Scientist: The feature that stands out on this target is a tryptophan lying open on a strand, with acidic residues in the loops around it and a lone lysine nearby. The target is a bacterial rhodanese-related sulfurtransferase, possibly one domain of it. Target sequence: MTDDNLSWLSRWYLAQCDGDWEHSHGVTIGTLDNPGWWLRIDLSGTPMEGRAFARVEHGEPSSDLDEWQLTGSWWVAQVKGGTFEVACGPLDLVAAVGVFRRWVATLA
The binder is a nanobody, and I count residues straight along each chain. Starting binder sequence: EVQLVESGGGLVQAGGSLRLSCAASGSIANMLEVGWYRQAPGKQRVVVASITGEVLTRYSNSVKGRFTISRDNAKNTVYLQMNSLKPEDTAVYYCWLKNVLKNEYWGQGTQVTVSS

This is the structural model for those sequences.
């Protein structure tokens, strides 16, 4: 397997671009205040719009916000308001993208 | 520019409850993170609770199970419900927001004092 999840996400994003969608919608990735990542994907106008998504939780995010340190792997994903969101640990971005990728694969 | 005004602080006996509110002058719906910090006398300002996007709510270990953060995007307001208060919770509490461009906004703070 030569297709990693970030390369896949890049191609998924390009597939949504039709000269219009990409001007109002897209993918946002950022870092959290405590170590971790946040990924947000606008589903409007994509095949995933309106599809059911069961909230996904893996691992336990550090609950000690005043002494945050690297802990085990974790991610939490939800769809709300037409947006897919996932938050994850500092080493978990690829796995977090994998949550979205697996959901998209349910179309096939 | 977003301005933040905290309210709801005060003096309370141990075991009591307070609810803090943080009214924002603009929309909070697109904020990456919203939260509360506190600063006890002589100590560094530390995070108490946060909400990331619409997906994750987290607490410091010292308040977990006693405090509940929430937000109401229609009212542009963030809340902190504080139950089972302890003298160790005495601090100035600050509302905090961060947008996707990493701009941070802080309130002026509201004093919470918990007597034994």
């Amino acid at each position: 397997m030569t297709d990693d999840n970030l390369s896949w996400l890049s191609r998924w994003y390009l597939a949504q671009c039709d000269g219009d969608w990409e001007h109002s919608h897209g993918v946002t990735i950022g870092t959290l205040d405590n170590p971790g990542w946040w990924l947000r994907i606008d589903l409007s106008g994509t095949p995933m719009e309106g599809r059911a998504f069961a909230r996904v939780e893996h691992g336990e995010p550090s609950s000690d916000l005043d002494e945050w340190q690297l802990t085990g792997s974790w991610w939490v994903a939800q769809v709300k308001g037409g947006t897919f969101e996932v938050a994850c640990g500092p080493l978990d971005l690829v796995a977090a993208v994998g949550v979205f990728r697996r959901w998209v694969a349910t179309l096939a | 520019e977003v301005q933040l005004v905290e309210s709801g602080g005060g003096l309370v006996q141990a075991g009591g409850s307070l609810r803090l509110s943080c009214a924002a002058s603009g929309s909070i719906a697109n904020m990456l993170e919203v939260g509360w910090y506190r600063q006890a006398p002589g100590k560094q300002r530390v995070v108490v609770a946060s909400i990331t996007g619409e997906v994750l709510t987290r607490y410091s270990n010292s308040v977990k199970g006693r405090f509940t953060i929430s937000r109401d995007n229609a009212k542009n307001t963030v809340y902190l419900q504080m139950n089972s208060l302890k003298p160790e919770d005495t601090a100035v509490y600050y509302c905090w927001l961060k947008n996707v461009l990493k701009n941070e906004y802080w309130g002026q703070g509201t004093q919470v004092t918990v007597s034994s």
How does the binder sit on that tryptophan?

Colleague: The tryptophan is the target's W38. In the starting model, the binder's L32 and V100 pack against it, and so does T52, from the second CDR loop. Next to them, the binder's E54 forms a salt bridge with the target's K80, and K98 forms one with the target's D33. Structures and binding effects here all come from a prediction model; treat them as reasonable guesses, not measurements.

Scientist: Would ordering the E54F and K98Y double mutant give me a better binder than the starting design?

Colleague: No, a much worse binder, by prediction. E54 is in the second CDR loop and K98 in the third, and each loses a charge that pairs with an opposite charge on the target: K80 for E54, D33 for K98. Losing both salt bridges probably hurts, but the mutant has no reliable modelled pose, and the pair can't show which mutation matters more.

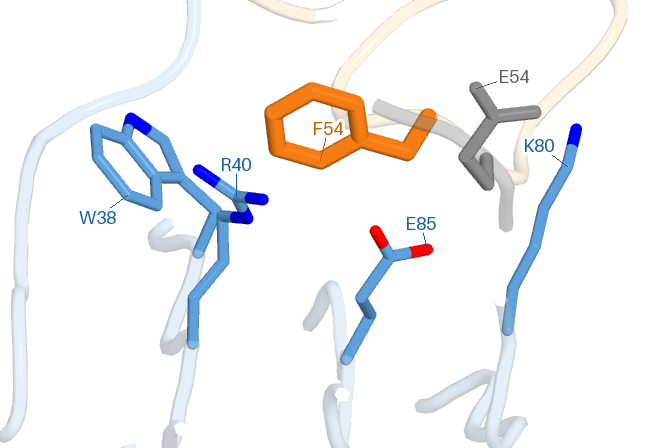
Close-up of E54F, with the old side chain in gray, the new one in orange and the target's W38, R40, K80 and E85 in blue. Throughout, dashed lines are the polar contacts of just the one model drawn; the text counts only contacts that most of the models share.

Scientist: Answer with up, down or flat: how does E54G alone affect binding?

Colleague: Down, by prediction, though not as steeply as the double mutant. E54 also makes a backbone hydrogen bond to the target's E85, but what glycine certainly removes is the side chain that pairs with K80. That lost charge is the likely reason. The new contacts can't be read, because the mutant's pose is uncertain.

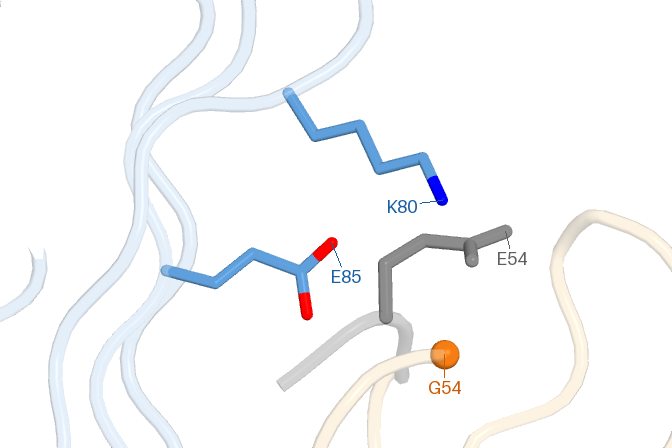
Close-up of E54G, laid onto the earlier design's pose, with the target's K80 and E85 drawn.

Scientist: Would the S50R and L56I double mutant bind the target less well than the starting design?

Colleague: Yes, less well, according to the prediction. Both residues are in the second CDR loop. S50 only grazes the target's L65, while L56 packs against W74 and A87. Arginine puts a long, charged chain beside a leucine, which may suit it poorly, and isoleucine changes the shape of a greasy contact. The model settles on no dependable pose, so the blame can't be divided.

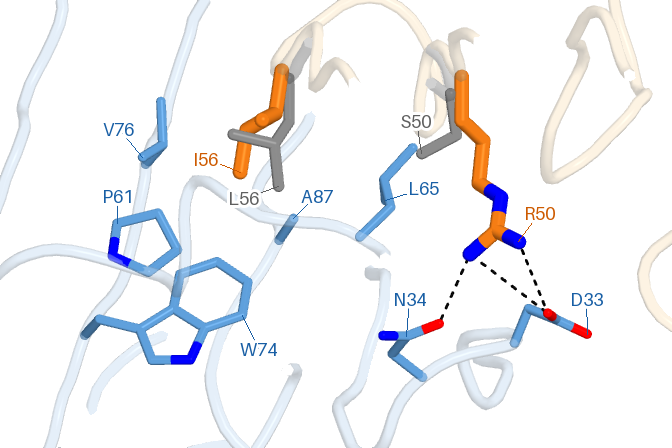
Close-up of L56I and S50R, with the target's D33, N34, P61, L65, W74, V76 and A87 drawn.

Scientist: Should I prioritize T52I when choosing which binders to make?

Colleague: Yes, prioritize it; predicted binding rises, and T52I becomes the current lead. T52 packs against the target's L32 and W38. I52 keeps both and adds A87, and the binder's own L32 now packs against the target's L32. K64 loses its contact with S63. Isoleucine is larger and greasier than threonine, which probably suits these nonpolar neighbours.

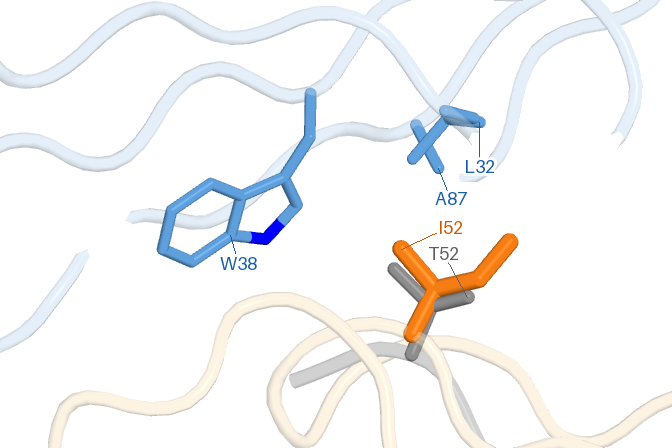
Close-up of T52I, with the target's L32, W38 and A87 drawn.

Scientist: With I52 in place, would ordering T57S give me a better binder than I have now?

Colleague: No, an equivalent binder, by prediction, so the current lead stays. Residue 57 is in the second CDR loop but has no lasting contact with the target, as threonine or as serine. A small change that touches nothing would be expected to do little.

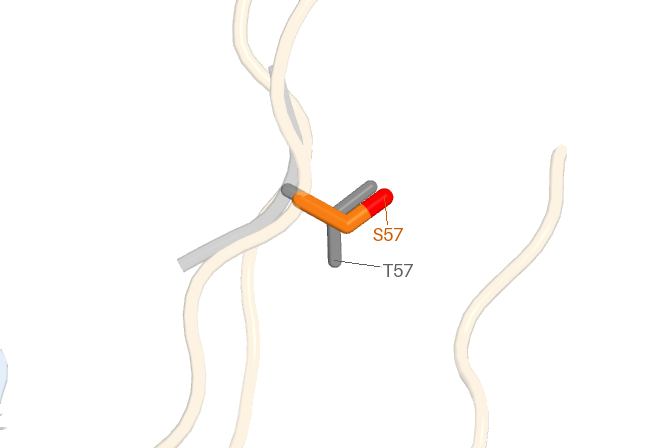
Close-up of T57S, with no target residue close enough to be drawn.

Scientist: Up, down or flat for R58T, at the end of that same loop?

Colleague: Down, and by a wide margin, in the prediction. R58 packs against the target's L65 in the current lead, and in the starting model its side chain also hydrogen-bonds to the backbone of S62. Threonine is much shorter and uncharged, so it probably can't cover the same ground. Its own contacts stay unknown for want of a trustworthy pose.

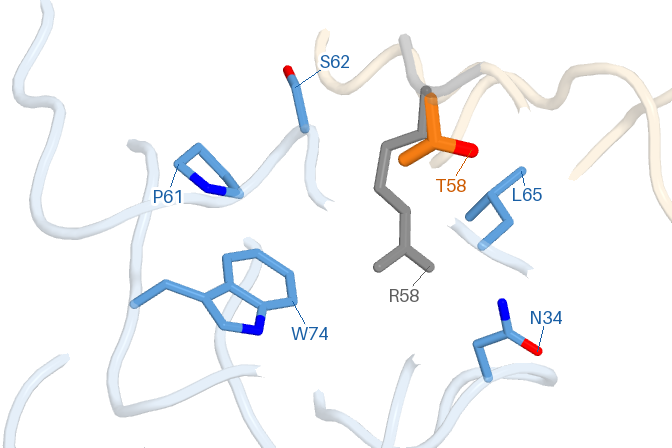
Close-up of R58T, laid onto the earlier design's pose, with the target's N34, P61, S62, L65 and W74 drawn.

Scientist: Would the E54Q mutant bind the target less well than the current lead?

Colleague: Yes, far less well, the model predicts. Glutamine is nearly the same size as glutamate but neutral, so the missing negative charge near K80 is the natural suspect. One caution: in the current lead, E54's listed contacts are backbone hydrogen bonds to the target's Q78 and E85, and the K80 salt bridge appears only in the starting model. The mutant's placement is too unsure to settle it.

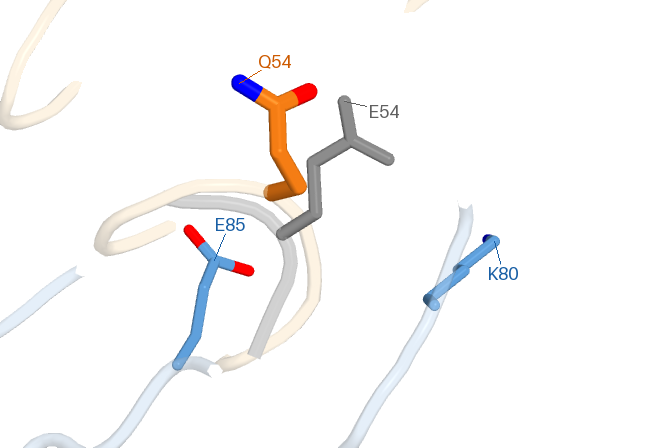
Close-up of E54Q, laid onto the earlier design's pose, with the target's K80 and E85 drawn.

Scientist: Should I prioritize G53Q, right beside it?

Colleague: No, deprioritize it; predicted binding falls a long way. G53 has no side chain and just brushes the target's W38 and E85. Glutamine adds a sizeable polar chain at a spot already close to the target, so crowding is a fair guess. No firm pose emerges to confirm it.

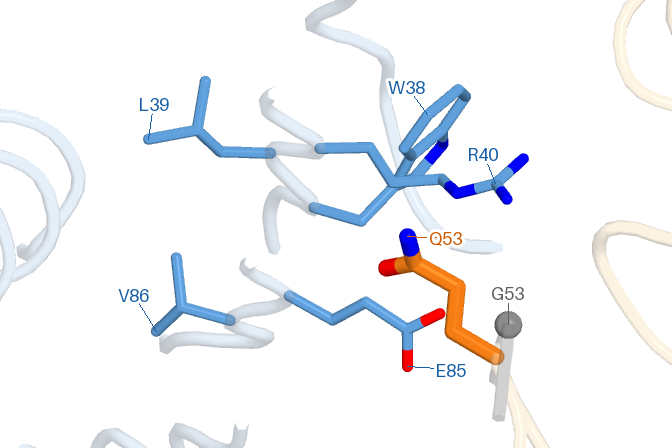
Close-up of G53Q, with the target's W38, L39, R40, E85 and V86 drawn.

Scientist: Would ordering L56F give me a better binder than the current lead?

Colleague: No, a much worse one, by prediction. L56 packs against the target's P61, W74 and V76. Phenylalanine is also greasy, so polarity isn't the issue; its larger, rigid ring may simply not fit where leucine does. The pose is too doubtful to show where the ring goes.

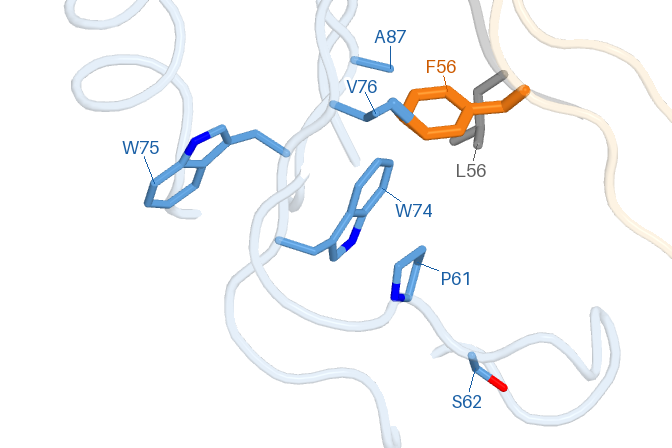
Close-up of L56F, with the target's P61, S62, W74, W75, V76 and A87 drawn.

Scientist: Up, down or flat for L32Y together with E54S?

Colleague: Down, by a large predicted step. The binder's L32, in the first CDR loop, packs against the target's L32 and W38; tyrosine is bulkier and brings a polar hydroxyl. E54S removes the negative charge, as E54G and E54Q do, and those single mutants are also predicted to be worse. That makes E54S a suspect, but nothing here tests L32Y alone, and the modelled pose isn't reliable.

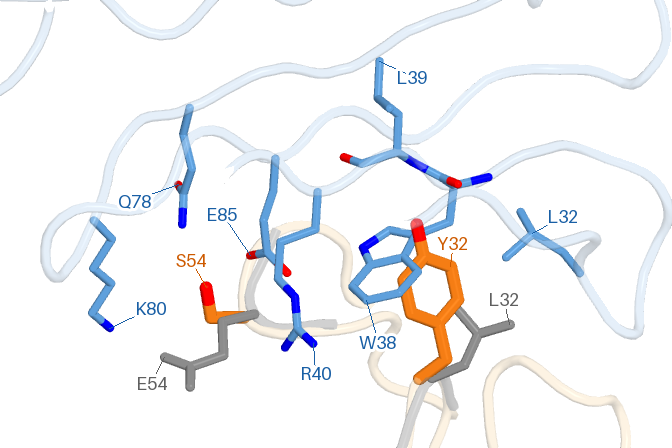
Close-up of L32Y and E54S, laid onto the earlier design's pose, with the target's L32, W38, L39, R40, Q78, K80 and E85 drawn.

Scientist: Would L101Y, in the third CDR loop, bind the target less well than the current lead?

Colleague: No, about as well, by prediction, and the lead is unchanged. Neither L101 nor Y101 keeps a steady contact with the target. Even a swap from leucine to a larger aromatic residue seems to matter little out there.

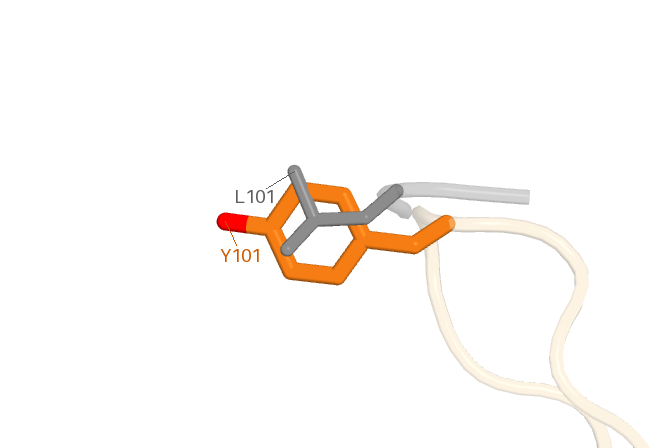
Close-up of L101Y, with no target residue close enough to be drawn.

Scientist: Should I prioritize the I52M and V55F double mutant?

Colleague: No, deprioritize it; predicted binding falls sharply. I52 packs against the target's L32, W38 and A87. V55 packs against V76, A77, Q78 and E85, and its backbone hydrogen-bonds to R55 and E85. Methionine is more flexible and phenylalanine much bulkier, so either could upset the fit. The pair doesn't say which, and the model offers no pose worth reading.

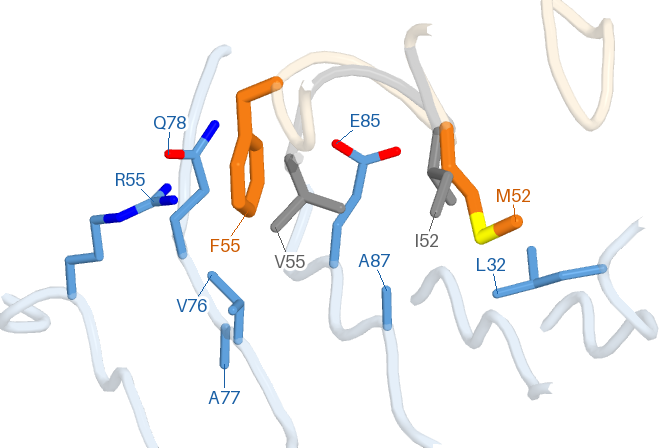
Close-up of V55F and I52M, laid onto the earlier design's pose, with the target's L32, R55, V76, A77, Q78, E85 and A87 drawn.

Scientist: Would ordering E54Y give me a better binder than I have now?

Colleague: No, a far worse binder, the prediction says. Tyrosine is large and aromatic, and it lacks the negative charge that can pair with the target's K80. The lost charge is the explanation that also fits glycine and glutamine here, though bulk may add to the harm. Once again the mutant's contacts can't be trusted.

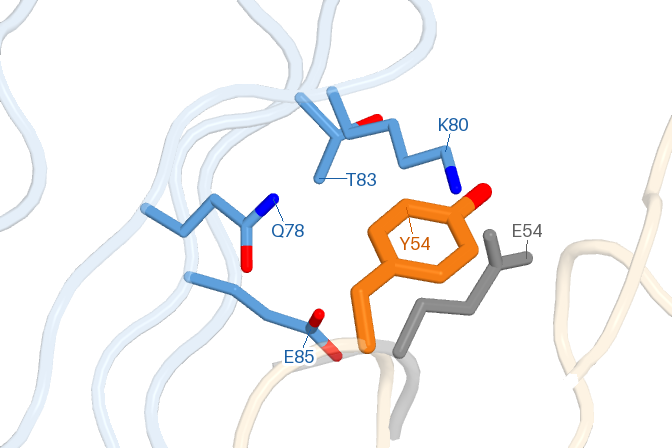
Close-up of E54Y, with the target's Q78, K80, T83 and E85 drawn.

Scientist: Up, down or flat for I52Y?

Colleague: Down, and far down, in the prediction. I52 lies against the target's L32, W38 and A87. Tyrosine could in principle stack on a tryptophan, but it is larger than isoleucine and carries a polar hydroxyl, so it probably fits this greasy spot badly. No solid pose shows how.

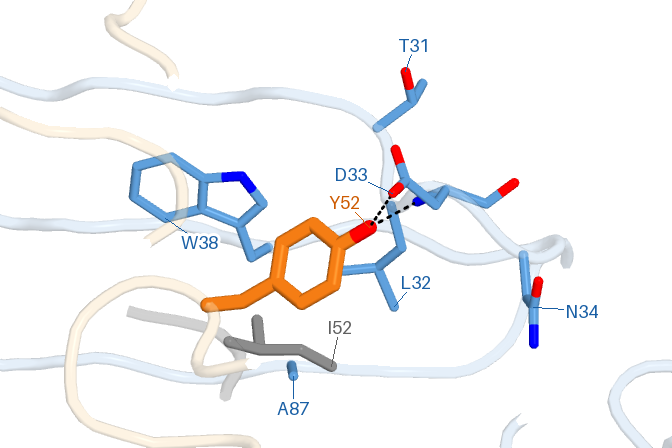
Close-up of I52Y, with the target's T31, L32, D33, N34, W38 and A87 drawn.

Scientist: Would the S50V mutant bind the target less well than the current lead?

Colleague: No, it is predicted to bind better, so S50V joins T52I in the current lead. S50 only skims the target's L65, whereas V50 packs against it, a sensible trade of a small polar residue for a greasy one next to leucine. Elsewhere, K98 gains packing on D33 and N61 loses a hydrogen bond to D64.

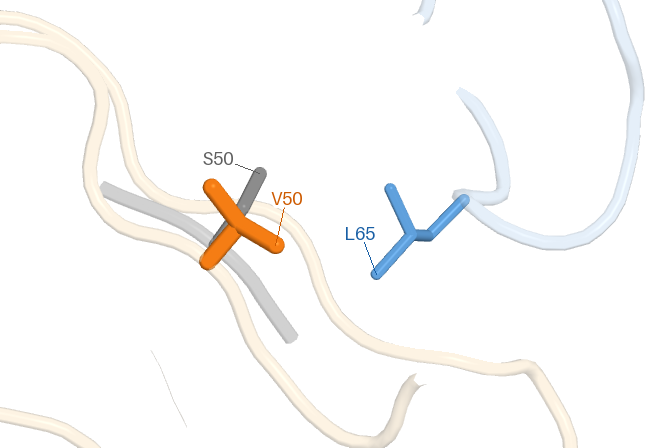
Close-up of S50V, with the target's L65 drawn.

Scientist: Should I prioritize M31I, in the first CDR loop?

Colleague: No, deprioritize it; binding is predicted to fall. Residue 31 has no steady contact with the target before or after. The visible loss is nearby: the binder's E33 gives up its packing on the target's D33 and its side chain's hydrogen bond to the D33 backbone. K64 gains packing on S63. The branched isoleucine may disturb the loop, but that is only a guess.

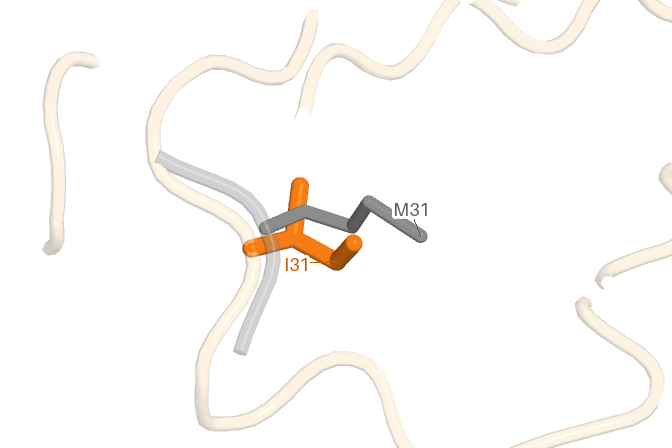
Close-up of M31I, with no target residue close enough to be drawn.

Scientist: Would ordering V34A give me a better binder than the current lead?

Colleague: No, an equivalent binder, by prediction, and it isn't carried forward. Residue 34 doesn't steadily touch the target as valine or as alanine. The model does gain contacts elsewhere: the binder's L32 packs on G30, R58 packs on S63, and Y59 forms a backbone-to-backbone hydrogen bond with S63. Why these bring no predicted benefit, the contacts don't explain.

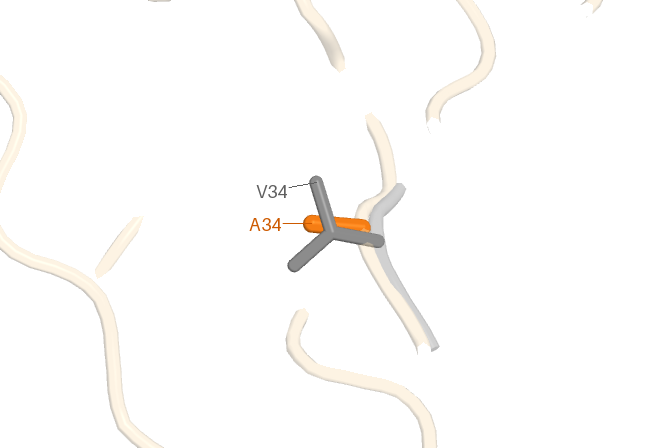
Close-up of V34A, with no target residue close enough to be drawn.

Scientist: Up, down or flat for I52T, which restores the starting residue at 52?

Colleague: Down, by prediction. I52 packs against the target's L32 and W38 in the current lead; T52 keeps only L32. E33 loses its contacts with D33, and L56 loses P61. R58 gains a hydrogen bond to N34 and packing on S63, and Y59 gains a backbone bond to S63, but these don't make up the difference. Threonine's smaller greasy surface is the likely cause, matching the gain from T52I.

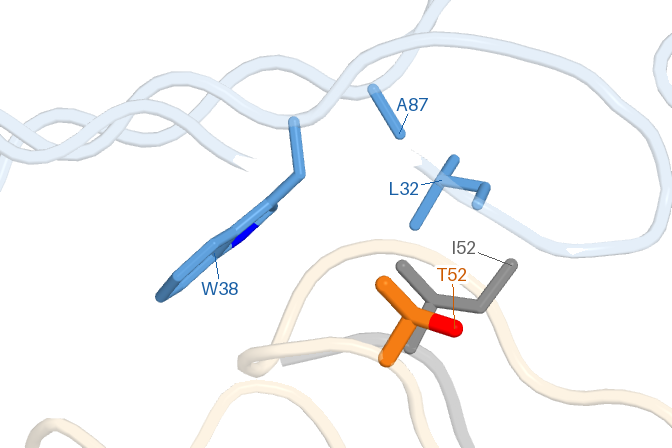
Close-up of I52T, with the target's L32, W38 and A87 drawn.

Scientist: Would the V34A and T57S double mutant bind the target less well than the current lead?

Colleague: No, it is predicted to bind better, and both mutations enter the lead. The reason is unclear. Residue 34 touches nothing, and residue 57 only grazes the target, at S62 before and S63 after. The binder's L32 gains G30, R58 gains N34 and S63, and L56 loses P61. V34A alone is flat on this same background; T57S alone is flat on the earlier one, without V50. So neither mutation can claim the gain.

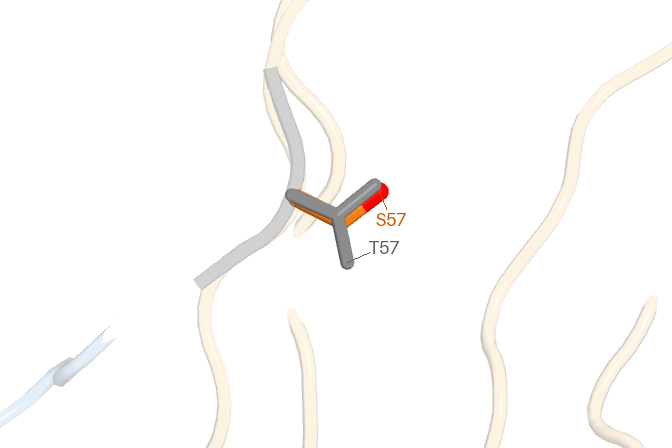
Close-up of T57S, with no target residue close enough to be drawn.

Scientist: Which design is the overall best, then?

Colleague: The one carrying V34A, S50V, T52I and T57S, predicted to bind far better than the starting design. Its sequence: EVQLVESGGGLVQAGGSLRLSCAASGSIANMLEAGWYRQAPGKQRVVVAVIIGEVLSRYSNSVKGRFTISRDNAKNTVYLQMNSLKPEDTAVYYCWLKNVLKNEYWGQGTQVTVSS

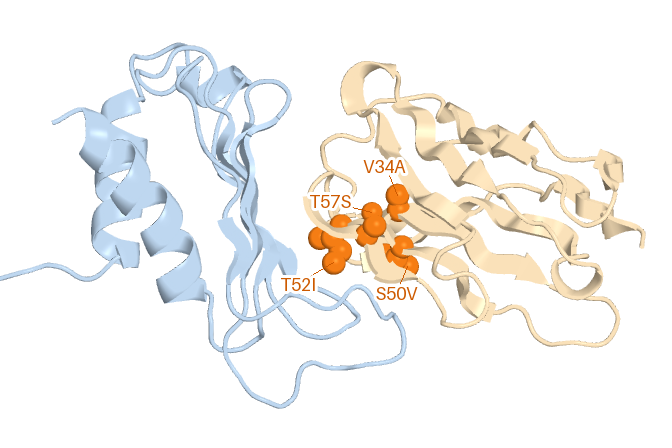
The whole final complex, with the target in pale blue, the binder in pale orange and the side chains that differ from the start as orange spheres.

Scientist: What does this target want from a binder?

Colleague: Mostly a well-fitted second CDR loop. The predictions favor a mid-sized, greasy residue at 52, against the target's L32 and W38: isoleucine beats threonine and tyrosine. They favor valine over serine at 50, beside L65, and leucine over phenylalanine at 56, near W74 and V76. V55 is worth keeping, though its only test comes paired with I52M.

Scientist: And the charged and polar positions?

Colleague: Keep glutamate at 54, within reach of K80. Glycine, glutamine and tyrosine are each predicted to be worse there, and phenylalanine and serine fare badly in double mutants. Keep the long arginine at 58, near L65 and S62, and glycine at 53, where there seems to be little room. A lysine at 98 suits the acidic D33, but its only test is tied to E54F.

Scientist: What should I avoid?

Colleague: Bulky aromatics at 52 and 56, and any loss of charge at 54. Be careful even away from the contacts: M31I is predicted to hurt without touching the target, while L101Y is neutral. Residues 34 and 57 accept small changes, and the predictions favor making those two together, for reasons the contacts leave open.